# Reading an antibody interface on DNA polymerase III subunit beta

The binder covers a patch where a helix rich in acidic side chains lies beside an exposed strand, with hydrophobic residues between them. This surface belongs to DNA polymerase III subunit beta from Clostridium botulinum, and the binder is an antibody Fv. Every structure and binding effect described here is predicted by computer, and none has been measured in a laboratory.

Target: MKFIISRKDLLNRLNGISEAITNSSSEALLKDIVIVAGYNTLYLMGKYLDFKITLQTNCEVLEVGTILVESEIFKNIIEDIDDDYITVKSFDHNCINISSINSNLNIFTKNITTYL

Starting design: VH: DVQLQESGPSLVKPSQTLSLTCSVTGDSITSGRRSWIRKFPGNRLEYMGFVRYGGNTKYNPSLKSRISITRDTSKNQYYLDLNSVTTEDTATYYCANRRTHYWGQGTLVTVSA VL: DIVLTQSPATLSVTPGNSVSLSCRASQSIYDLLHWYQQKSHESPRLLIKYAKTLESGIPSRFSGSGSGTDFTLSINSVETEDFGMYFCQQAMSSIYTFGGGTKLEIK

Backbone model:
């Protein structure tokens, strides 16, 4: 999986999922987000119990694929990057690189089978 | 170009509210998250919390409900209020831009009877 | 809470020699660690972001390494302007925590 996306667009969708989940009940907490890179589109999915939300945004997708990330960790990283565009690329088992002009870091992803 | 400057009283009595102002020049406070950090005697740093461009806040749980961070976008300023202070709140207080890691010069606040 | 333990607490060095400062996290924080320098009567200055990326304007004698729980700040050929406090900071949680600092002083 590899995509290039506006930081602002990505952060807007991450915040939208978090808000929708917390509005579904007073005890709702978004733990994980599934990110699916399709053709020129990124799909972001969150759930709490039976409540599910999917948001989408356009971006440049260089390689299709799916990842599962911890919501707070991923959102905090995207908020902290100073650049307008972010490249996300999977490598090895359950690893992603997050990079921009002034940032380059790696984090682990979760095994998608634990989500389903 | 980006400058942050703390201002407020240098002496506060126990049980009162500590109130500080961060004035920002060379950047809009709506462009990113704005933070307060303090350094205790003995060089321990504590991240106190932030306000986001949309107005949402998050605070260090160690401060419980004593802390409030607010802003005035028309003045390009943001503020710290720390209620019910004790002598343990004596520290140098910094405002900071969380993303770019610019820090103000710091202001020493002493809590003393 | 993510605890950062810095060692040594004080490091004495003759200018021109190289040093390494340690930061250890209580749990994995991936590459989400920043290094700061604070000289006397100054504000902290960012040196290294995301464990390894040198901040713009920082001399190349500074470098960072490590990932996960064990991180190192290295200063090759220490200069007199390098003496002061060094702090690590985790950036994994939205409420950051700092290490206790290492004082770098002249021998």
């Amino acid at each position: 999986m590899k995509f290039i996306i506006s930081r602002k667009d990505l952060l807007n969708r991450l915040n939208g999922i978090s808000e929708a989940i917390t509005n579904s009940s007073s005890e709702a907490l978004l733990k994980d987000i599934v990110i699916v890179a399709g053709y020129n589109t990124l799909y972001l999915m969150g759930k709490y119990l039976d409540f599910k939300i999917t948001l989408q945004t356009n971006c440049e997708v260089l390689e299709v694929g799916t990842i599962l990330v911890e919501s707070e960790i991923f959102k905090n990283i995207i908020e902290d990057i100073d650049d307008d565009y972010i490249t996300v690329k999977s490598f090895d088992h359950n690893c992603i690189n997050i990079s921009s002009i002034n940032s380059n870091l790696n984090i682990f992803t979760k095994n998608i089978t634990t989500y389903l | 170009d980006v400058q942050l400057q703390e201002s407020g009283p240098s002496l506060v009595k126990p049980s009162q509210t500590l109130s500080l102002t961060c004035s920002v020049t060379g950047d809009s406070i709506t462009s990113g998250r704005r933070s307060w950090i303090r350094k205790f005697p003995g060089n321990r740093l504590e991240y106190m919390g932030f306000v986001r461009y949309g107005g949402n806040t998050k605070y260090n749980p160690s401060l419980k409900s004593r802390i409030s961070i607010t802003r005035d976008t028309s003045k390009n300023q943001y503020y710290l209020d720390l209620n019910s202070v004790t002598t343990e709140d004596t520290a140098t207080y910094y405002c900071a831009n969380r993303r770019t890691h610019y820090w103000g010069q710091g202001t020493l606040v002493t809590v003393s009877a | 809470d993510i605890v950062l333990t810095q060692s040594p607490a004080t490091l004495s060095v003759t200018p021109g020699n190289s040093v390494s400062l340690s930061c250890r996290a209580s749990q994995s924080i991936y590459d989400l660690l920043h290094w700061y320098q604070q000289k006397s009567h100054e504000s902290p200055r960012l040196l290294i972001k995301y464990a390894k990326t040198l901040e713009s304007g920082i001399p190349s004698r500074f470098s960072g390494s490590g990932s996960g729980t064990d991180f190192t700040l290295s200063i090759n050929s220490v200069e007199t302007e390098d003496f002061g406090m060094y702090f690590c900071q985790q950036a994994m949680s939205s409420i950051y925590t700092f290490g206790g600092g290492t004082k770098l002083e002249i021998k």

Numbering runs sequentially along each chain, without an antibody numbering scheme. At the start, heavy Arg33, Arg52, Arg98 and Arg99 form salt bridges with the target's Glu79, Asp80 and Asp82. The light chain covers target Ile73, Ile77 and the stretch from Asn102 to Phe108. Each step applies several substitutions to the working design, the best so far, so none can be judged alone.

## The heavy loops and the strand edge

Step 1. What happens with heavy R52Y/G54N and light Y30G?

Prediction: the variant scores above the start and becomes the working design. In CDR-H2, Arg52 paired with target Glu79 but sat near the positive Lys75. Tyr52 only grazes Glu79, as Asn54 does Glu19, and light Gly30 gives up packing on target Ile107 and Phe108. The gain may come from relieved repulsion and new contacts nearby: heavy Tyr53 engages target Asn15 and Glu19, and light Ser94 hydrogen-bonds to Glu72.

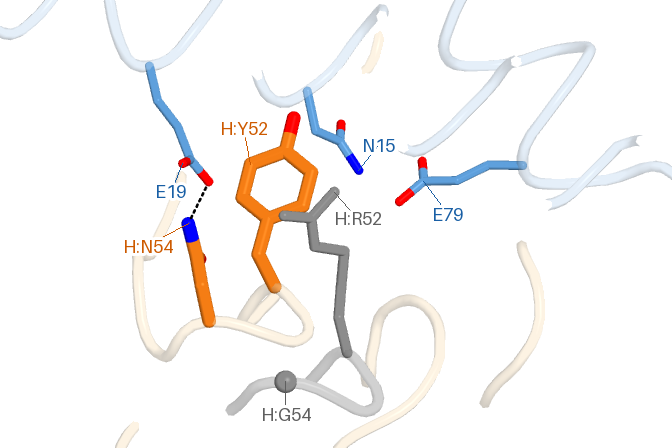
Heavy R52Y/G54N near target Asn15, Glu19 and Glu79, with old side chains gray, new ones orange and target residues blue. Each close-up shows one of several predicted models, with close polar atoms joined by dashes; the text goes by what most predictions agree on, which may be fewer bonds.

Step 2. How does light D31S/L32M/Y50F fare?

Prediction: it falls far behind, with no reliable placement on the target. Asp31 had bonded to the backbone of target Asn106, Leu32 had packed on Ile77 and Ile107, and Tyr50 on Ser103 and Leu105. Even mild changes, made together, may spoil this close fit.

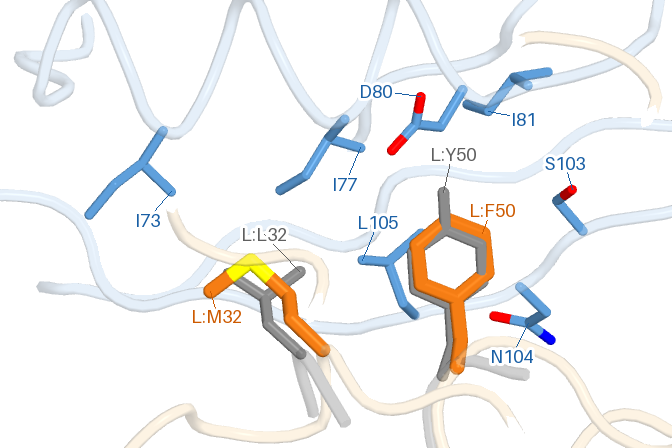
Light Y50F/L32M with target Ile77, Ser103 and Leu105.

Step 3. What about heavy Y52R/N54G with light L32D?

Prediction: binding is greatly reduced, and the model cannot settle on a pose. The heavy substitutions restore starting residues, so suspicion falls on light Asp32, which would put a charge against target Ile77 and Ile107.

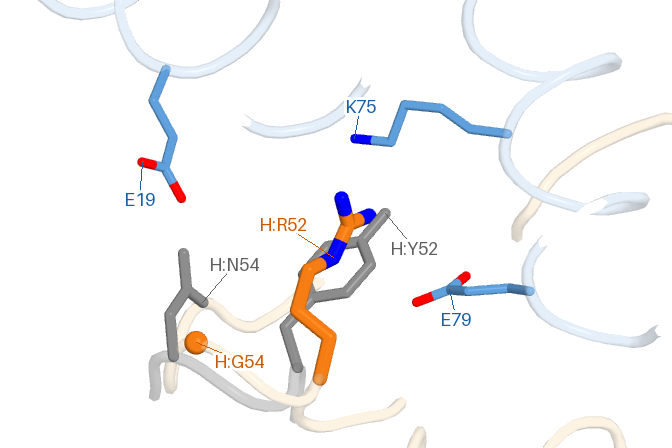
Heavy Y52R/N54G laid onto the earlier pose, near target Glu19, Lys75 and Glu79.

Step 4. Where do heavy Y53I/N54D/H101G and light M92E lead?

Prediction: the variant scores far below the working design and docks uncertainly. Heavy Ile53 cannot keep the tyrosine's hydrogen bond to target Glu19, and His101 had only brushed Asp80. Heavy Asp54 and light Glu92, replacing a methionine against Ile73, add potentially repulsive acids near an acidic surface.

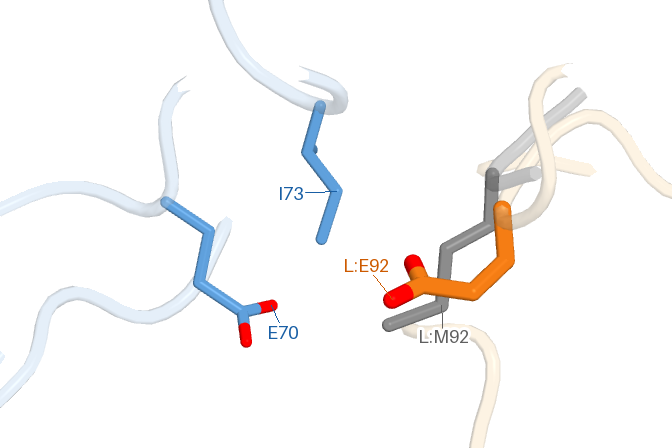
Light M92E laid onto the earlier pose, beside target Glu70 and Ile73.

Step 5. What follows from heavy Y52H/R99Q and light D31F?

Prediction: the complex is strongly destabilized, leaving no dependable pose. Heavy Tyr52 had little contact to lose. Likelier causes are removing the positive heavy Arg99 from target Asp80 and putting a bulky ring where light Asp31 met the Asn106 backbone.

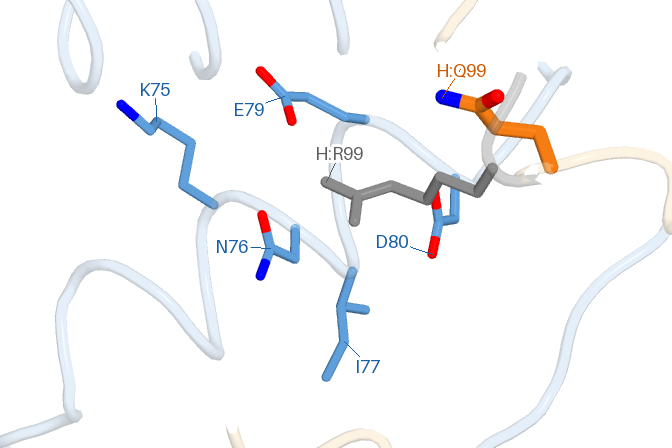
Heavy R99Q with target Asn76, Glu79 and Asp80.

Step 6. How does the model judge heavy Y53S/T57K with light E55A?

Prediction: binding is improved, and all three substitutions are carried forward. Heavy Ser53 abandons target Asn15 and Glu19 and just reaches Glu79, while heavy 57 and light 55 make no lasting contact before or after. Light Ser94 loses its bond to Glu72, but heavy Arg33 gains a salt bridge to Asp80 and a bond to the Asn76 backbone. The smaller serine may let the loops seat better, and the more positive net charge may help.

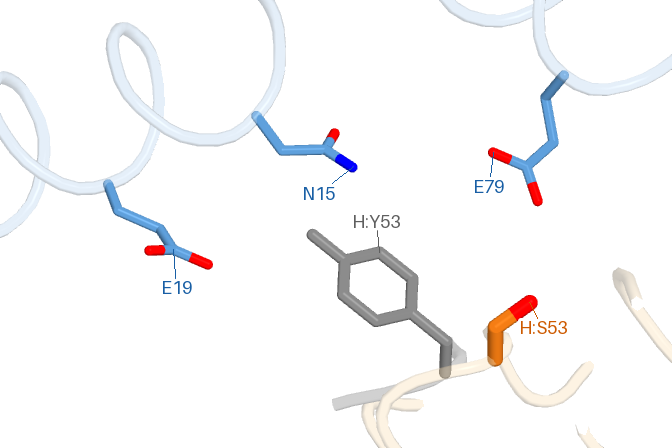
Heavy Y53S near target Asn15, Glu19 and Glu79.

## The acidic patch and its hydrophobic neighbors

Step 7. What comes of heavy R99K and light D31P/Y50L?

Prediction: the variant is much less likely to bind, and its position is unresolved. Heavy Arg99 had lain along target Asp80 to Asp82, and lysine keeps its charge without its broad, flat tip. Light Pro31 lacks the backbone NH that could pair with target Asn106, and Leu50 removes the ring from Ser103 and Leu105.

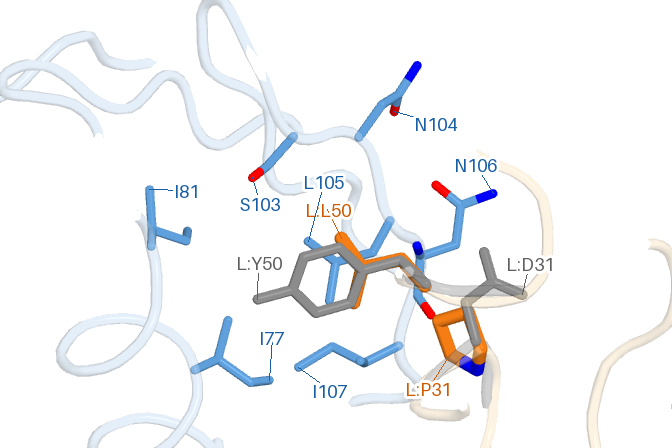
Light Y50L/D31P laid onto the earlier pose, along target Ser103 to Ile107.

Step 8. And heavy R33D with light D31Y/L32M/S94N?

Prediction: this comes out far behind, without a trustworthy pose. Heavy Arg33 had held target Asn76, Glu79 and Asp80, where an aspartate would probably be repelled. The light substitutions also alter the residues against Leu105 to Ile107, along with Ser94, which only skimmed Asn76.

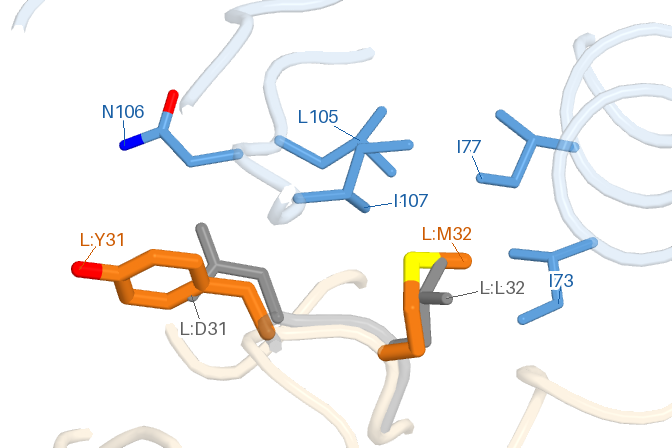
Light L32M/D31Y laid onto the earlier pose, near target Ile77, Leu105, Asn106 and Ile107.

Step 9. What is the effect of heavy R98N/R99K and light Y96E?

Prediction: binding is sharply reduced, and the antibody shifts. Heavy Asn98 and light Glu96 lose their predecessors' bonds to target Asp80. Heavy Lys99 rests on Glu79 with no bridge to Asp82, while Arg33 pairs with Glu72. Stripping positive charge from CDR-H3 and adding an acid nearby plausibly loosens the hold on this patch.

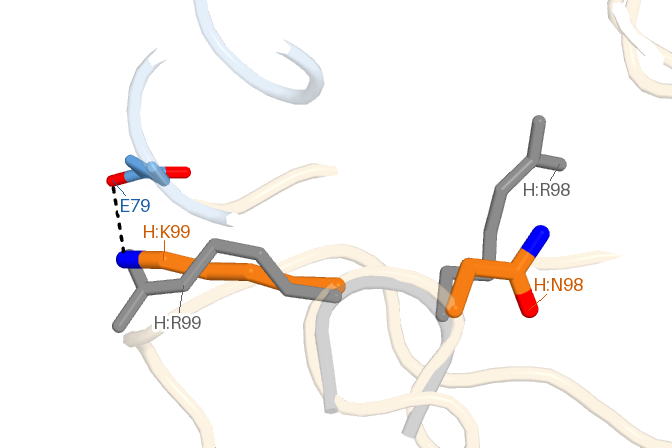
Heavy R99K/R98N near target Glu79, with the old binder laid onto the new pose.

Step 10. How does heavy R33V/Y52E/R98K compare?

Prediction: it scores below the working design. Val33 still touches target Glu79 but cannot bond to Asn76 or Asp80. Lys98 trades Asp80 for Asp82, close to the positive Arg7, and Glu52 pairs with Lys75. The new salt bridges apparently do not repay the losses around Asp80 and a looser contact between light Asp31 and target Asn106.

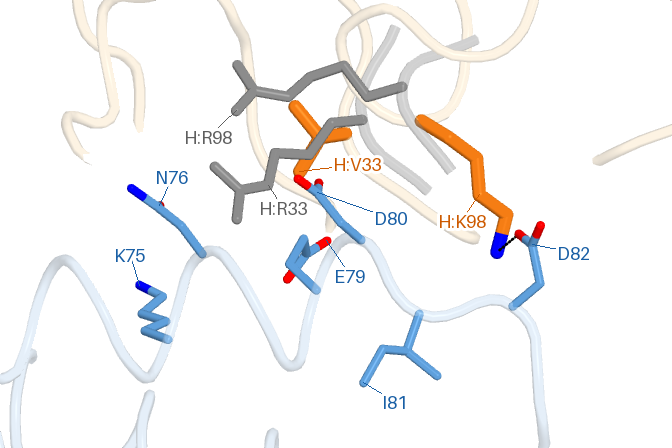
Heavy R33V/R98K with target Asn76, Glu79, Asp80 and Asp82.

Step 11. What do heavy Y52R and light L32D/Y96H produce?

Prediction: the complex is greatly destabilized, with no clear docking position. Heavy Tyr52 had no stable contact, whereas light Tyr96 bonded to target Asp80. As in step 3, light Asp32 is a likely burden, replacing a leucine nestled among Ile77, Leu105 and Ile107.

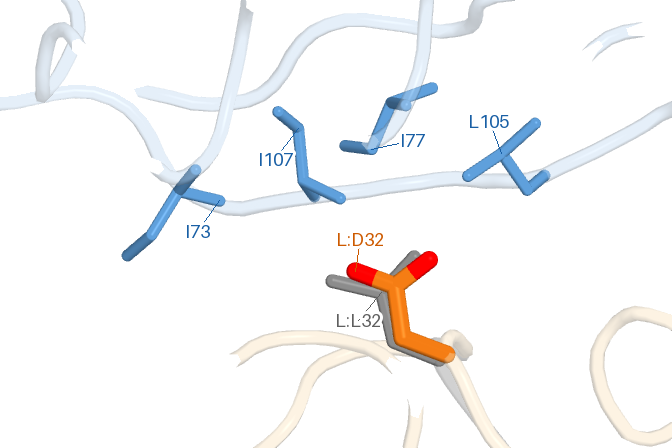
Light L32D laid onto the earlier pose, among target Ile73, Ile77, Leu105 and Ile107.

Step 12. Where does heavy Y52N/N54D/R99S with light D31Y land?

Prediction: far below the working design. Heavy Asn52 touches target Glu79, Asp54 pairs with Lys75 and Ser99 bonds to Asp80. However, the bridges from heavy 99 to Asp82 and from Arg33 to Asp80 disappear, and light Tyr31 touches Asn106 without the backbone bonds. These central losses seem to outweigh the additions.

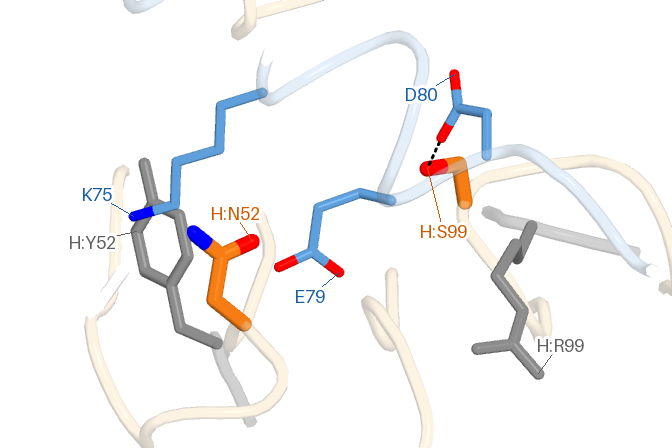
Heavy R99S/Y52N near target Lys75, Glu79 and Asp80, with the old binder laid onto the new pose.

## CDR-L3, CDR-H2 and the helix face

Step 13. What happens with heavy Y52R/K57T and light M92E?

Prediction: the variant comes out behind. Heavy Arg52 bridges to target Glu72 but again approaches Lys75, Thr57 stays clear of the target, and Arg33 loses its bond to the Asn76 backbone. Light Glu92 keeps the packing on Ile73 while bringing its charge near Glu70. The like-charge encounters offer a reasonable explanation.

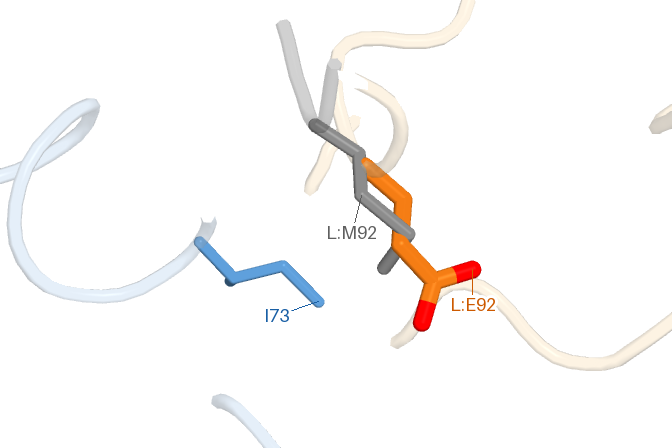
Light M92E against target Ile73.

Step 14. How do heavy K58N and light M92Y/I95V/Y96L fare?

Prediction: binding is improved, making this the working design. Light Tyr92 packs on target Ile73 and adds a hydrogen bond to Glu70, a good chemical match for a hydrophobic spot bordered by an acid. Light Leu96 gives up the bond to Asp80, Val95 stays out of contact, and heavy Asn58 still only brushes Glu72. Although heavy Arg33 loses its Asn76 backbone bond, Tyr52 now engages Asn76 and Glu79, and Ser53 bonds to Glu79, which may share in the gain.

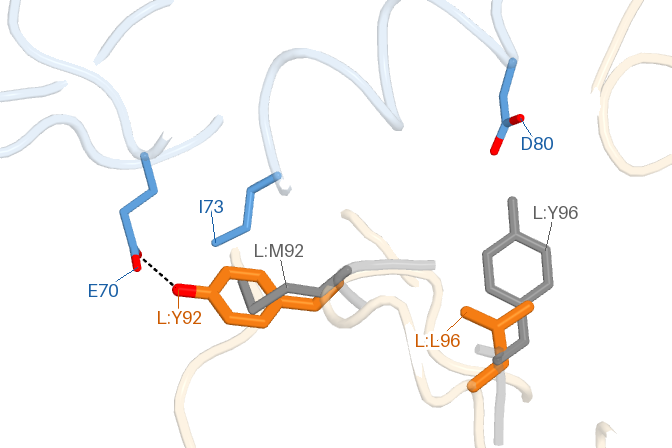
Light M92Y/Y96L with target Glu70, Ile73 and Asp80.

Step 15. What about heavy S53N/R98H with light Y50R?

Prediction: binding is much reduced, and no pose is convincing. Heavy Asn53 may disturb the serine's bonds to target Glu79, while Arg98 had only slight contact left with Asp80. Light Arg50 would place a flexible, charged chain where a ring covered Ser103 and Leu105.

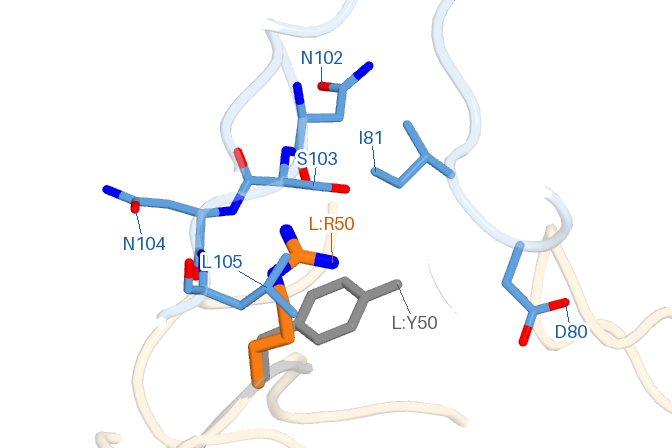
Light Y50R laid onto the earlier pose, near target Asn102 to Leu105.

Step 16. What results from heavy S31N and light G30D/Y92E?

Prediction: the variant scores far lower and cannot be placed with confidence. Heavy Ser31 and light Gly30 only skimmed target Arg7 and Asn106, respectively. The clearer suspect is light Glu92, which swaps a hydrogen-bond partner of Glu70 for a like charge.

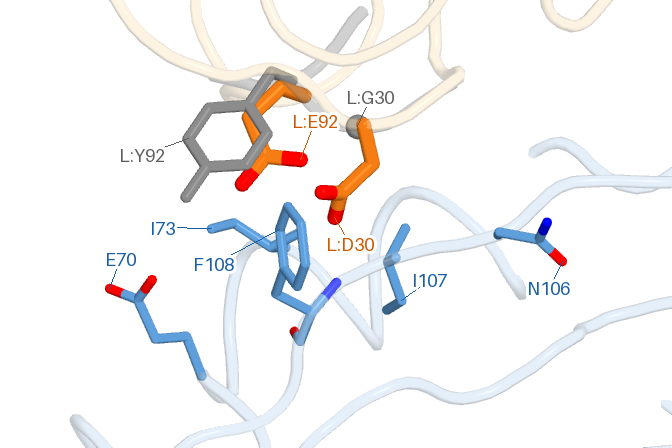
Light Y92E/G30D laid onto the earlier pose, near target Glu70, Ile73 and Asn106.

Step 17. How does heavy Y52I with light D31S/Y50E/Y92D compare?

Prediction: it is far less likely to bind, and its pose is uncertain. Heavy Ile52 has no hydroxyl for target Asn76, and light Ser31 changes the partner of Asn106. Acids replace the light tyrosines on Leu105 and Ile73, probably sacrificing packing and repelling Glu70.

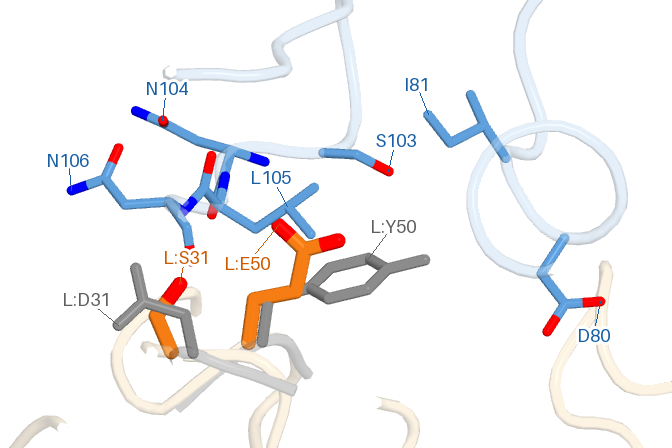
Light Y50E/D31S laid onto the earlier pose, along target Ser103 to Asn106.

## What this surface asks of a binder

The best design comes from step 14 and scores far above the start, with a confidently modelled interface. It carries heavy R52Y/Y53S/G54N/T57K/K58N and light Y30G/E55A/M92Y/I95V/Y96L.

Final design: VH: DVQLQESGPSLVKPSQTLSLTCSVTGDSITSGRRSWIRKFPGNRLEYMGFVYSNGNKNYNPSLKSRISITRDTSKNQYYLDLNSVTTEDTATYYCANRRTHYWGQGTLVTVSA VL: DIVLTQSPATLSVTPGNSVSLSCRASQSIGDLLHWYQQKSHESPRLLIKYAKTLASGIPSRFSGSGSGTDFTLSINSVETEDFGMYFCQQAYSSVLTFGGGTKLEIK

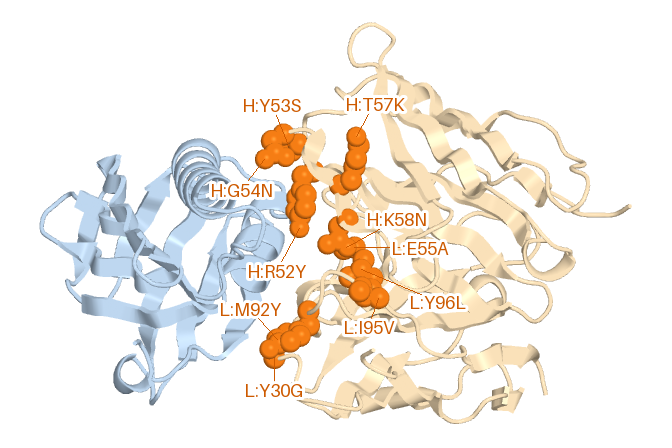
The whole final complex, with the target pale blue, the binder pale orange and side chains that differ from the start as orange spheres.

On the acidic patch, the predictions favor arginines at heavy 33 and 99, paired with target Asp80 and Asp82. Along the helix they favor neutral hydroxyl groups: heavy Tyr52 and Ser53 at Asn76 and Glu79, light Ser94 at Glu72 and Asn76, and light Tyr92 spanning Glu70 and Ile73.

At the strand, they favor light Asp31 bonded to the target's Asn106 backbone, hydrophobic Leu32 among Ile77, Leu105 and Ile107, and aromatic Tyr50 over Ser103 and Leu105. Every variant that changed one of these three fell far behind in the prediction, though always alongside other substitutions.

The predictions argue against acids at heavy 33 or light 32, 50 and 92, and against trading the central contacts around Asp80 and Asn106 for salt bridges at the rim.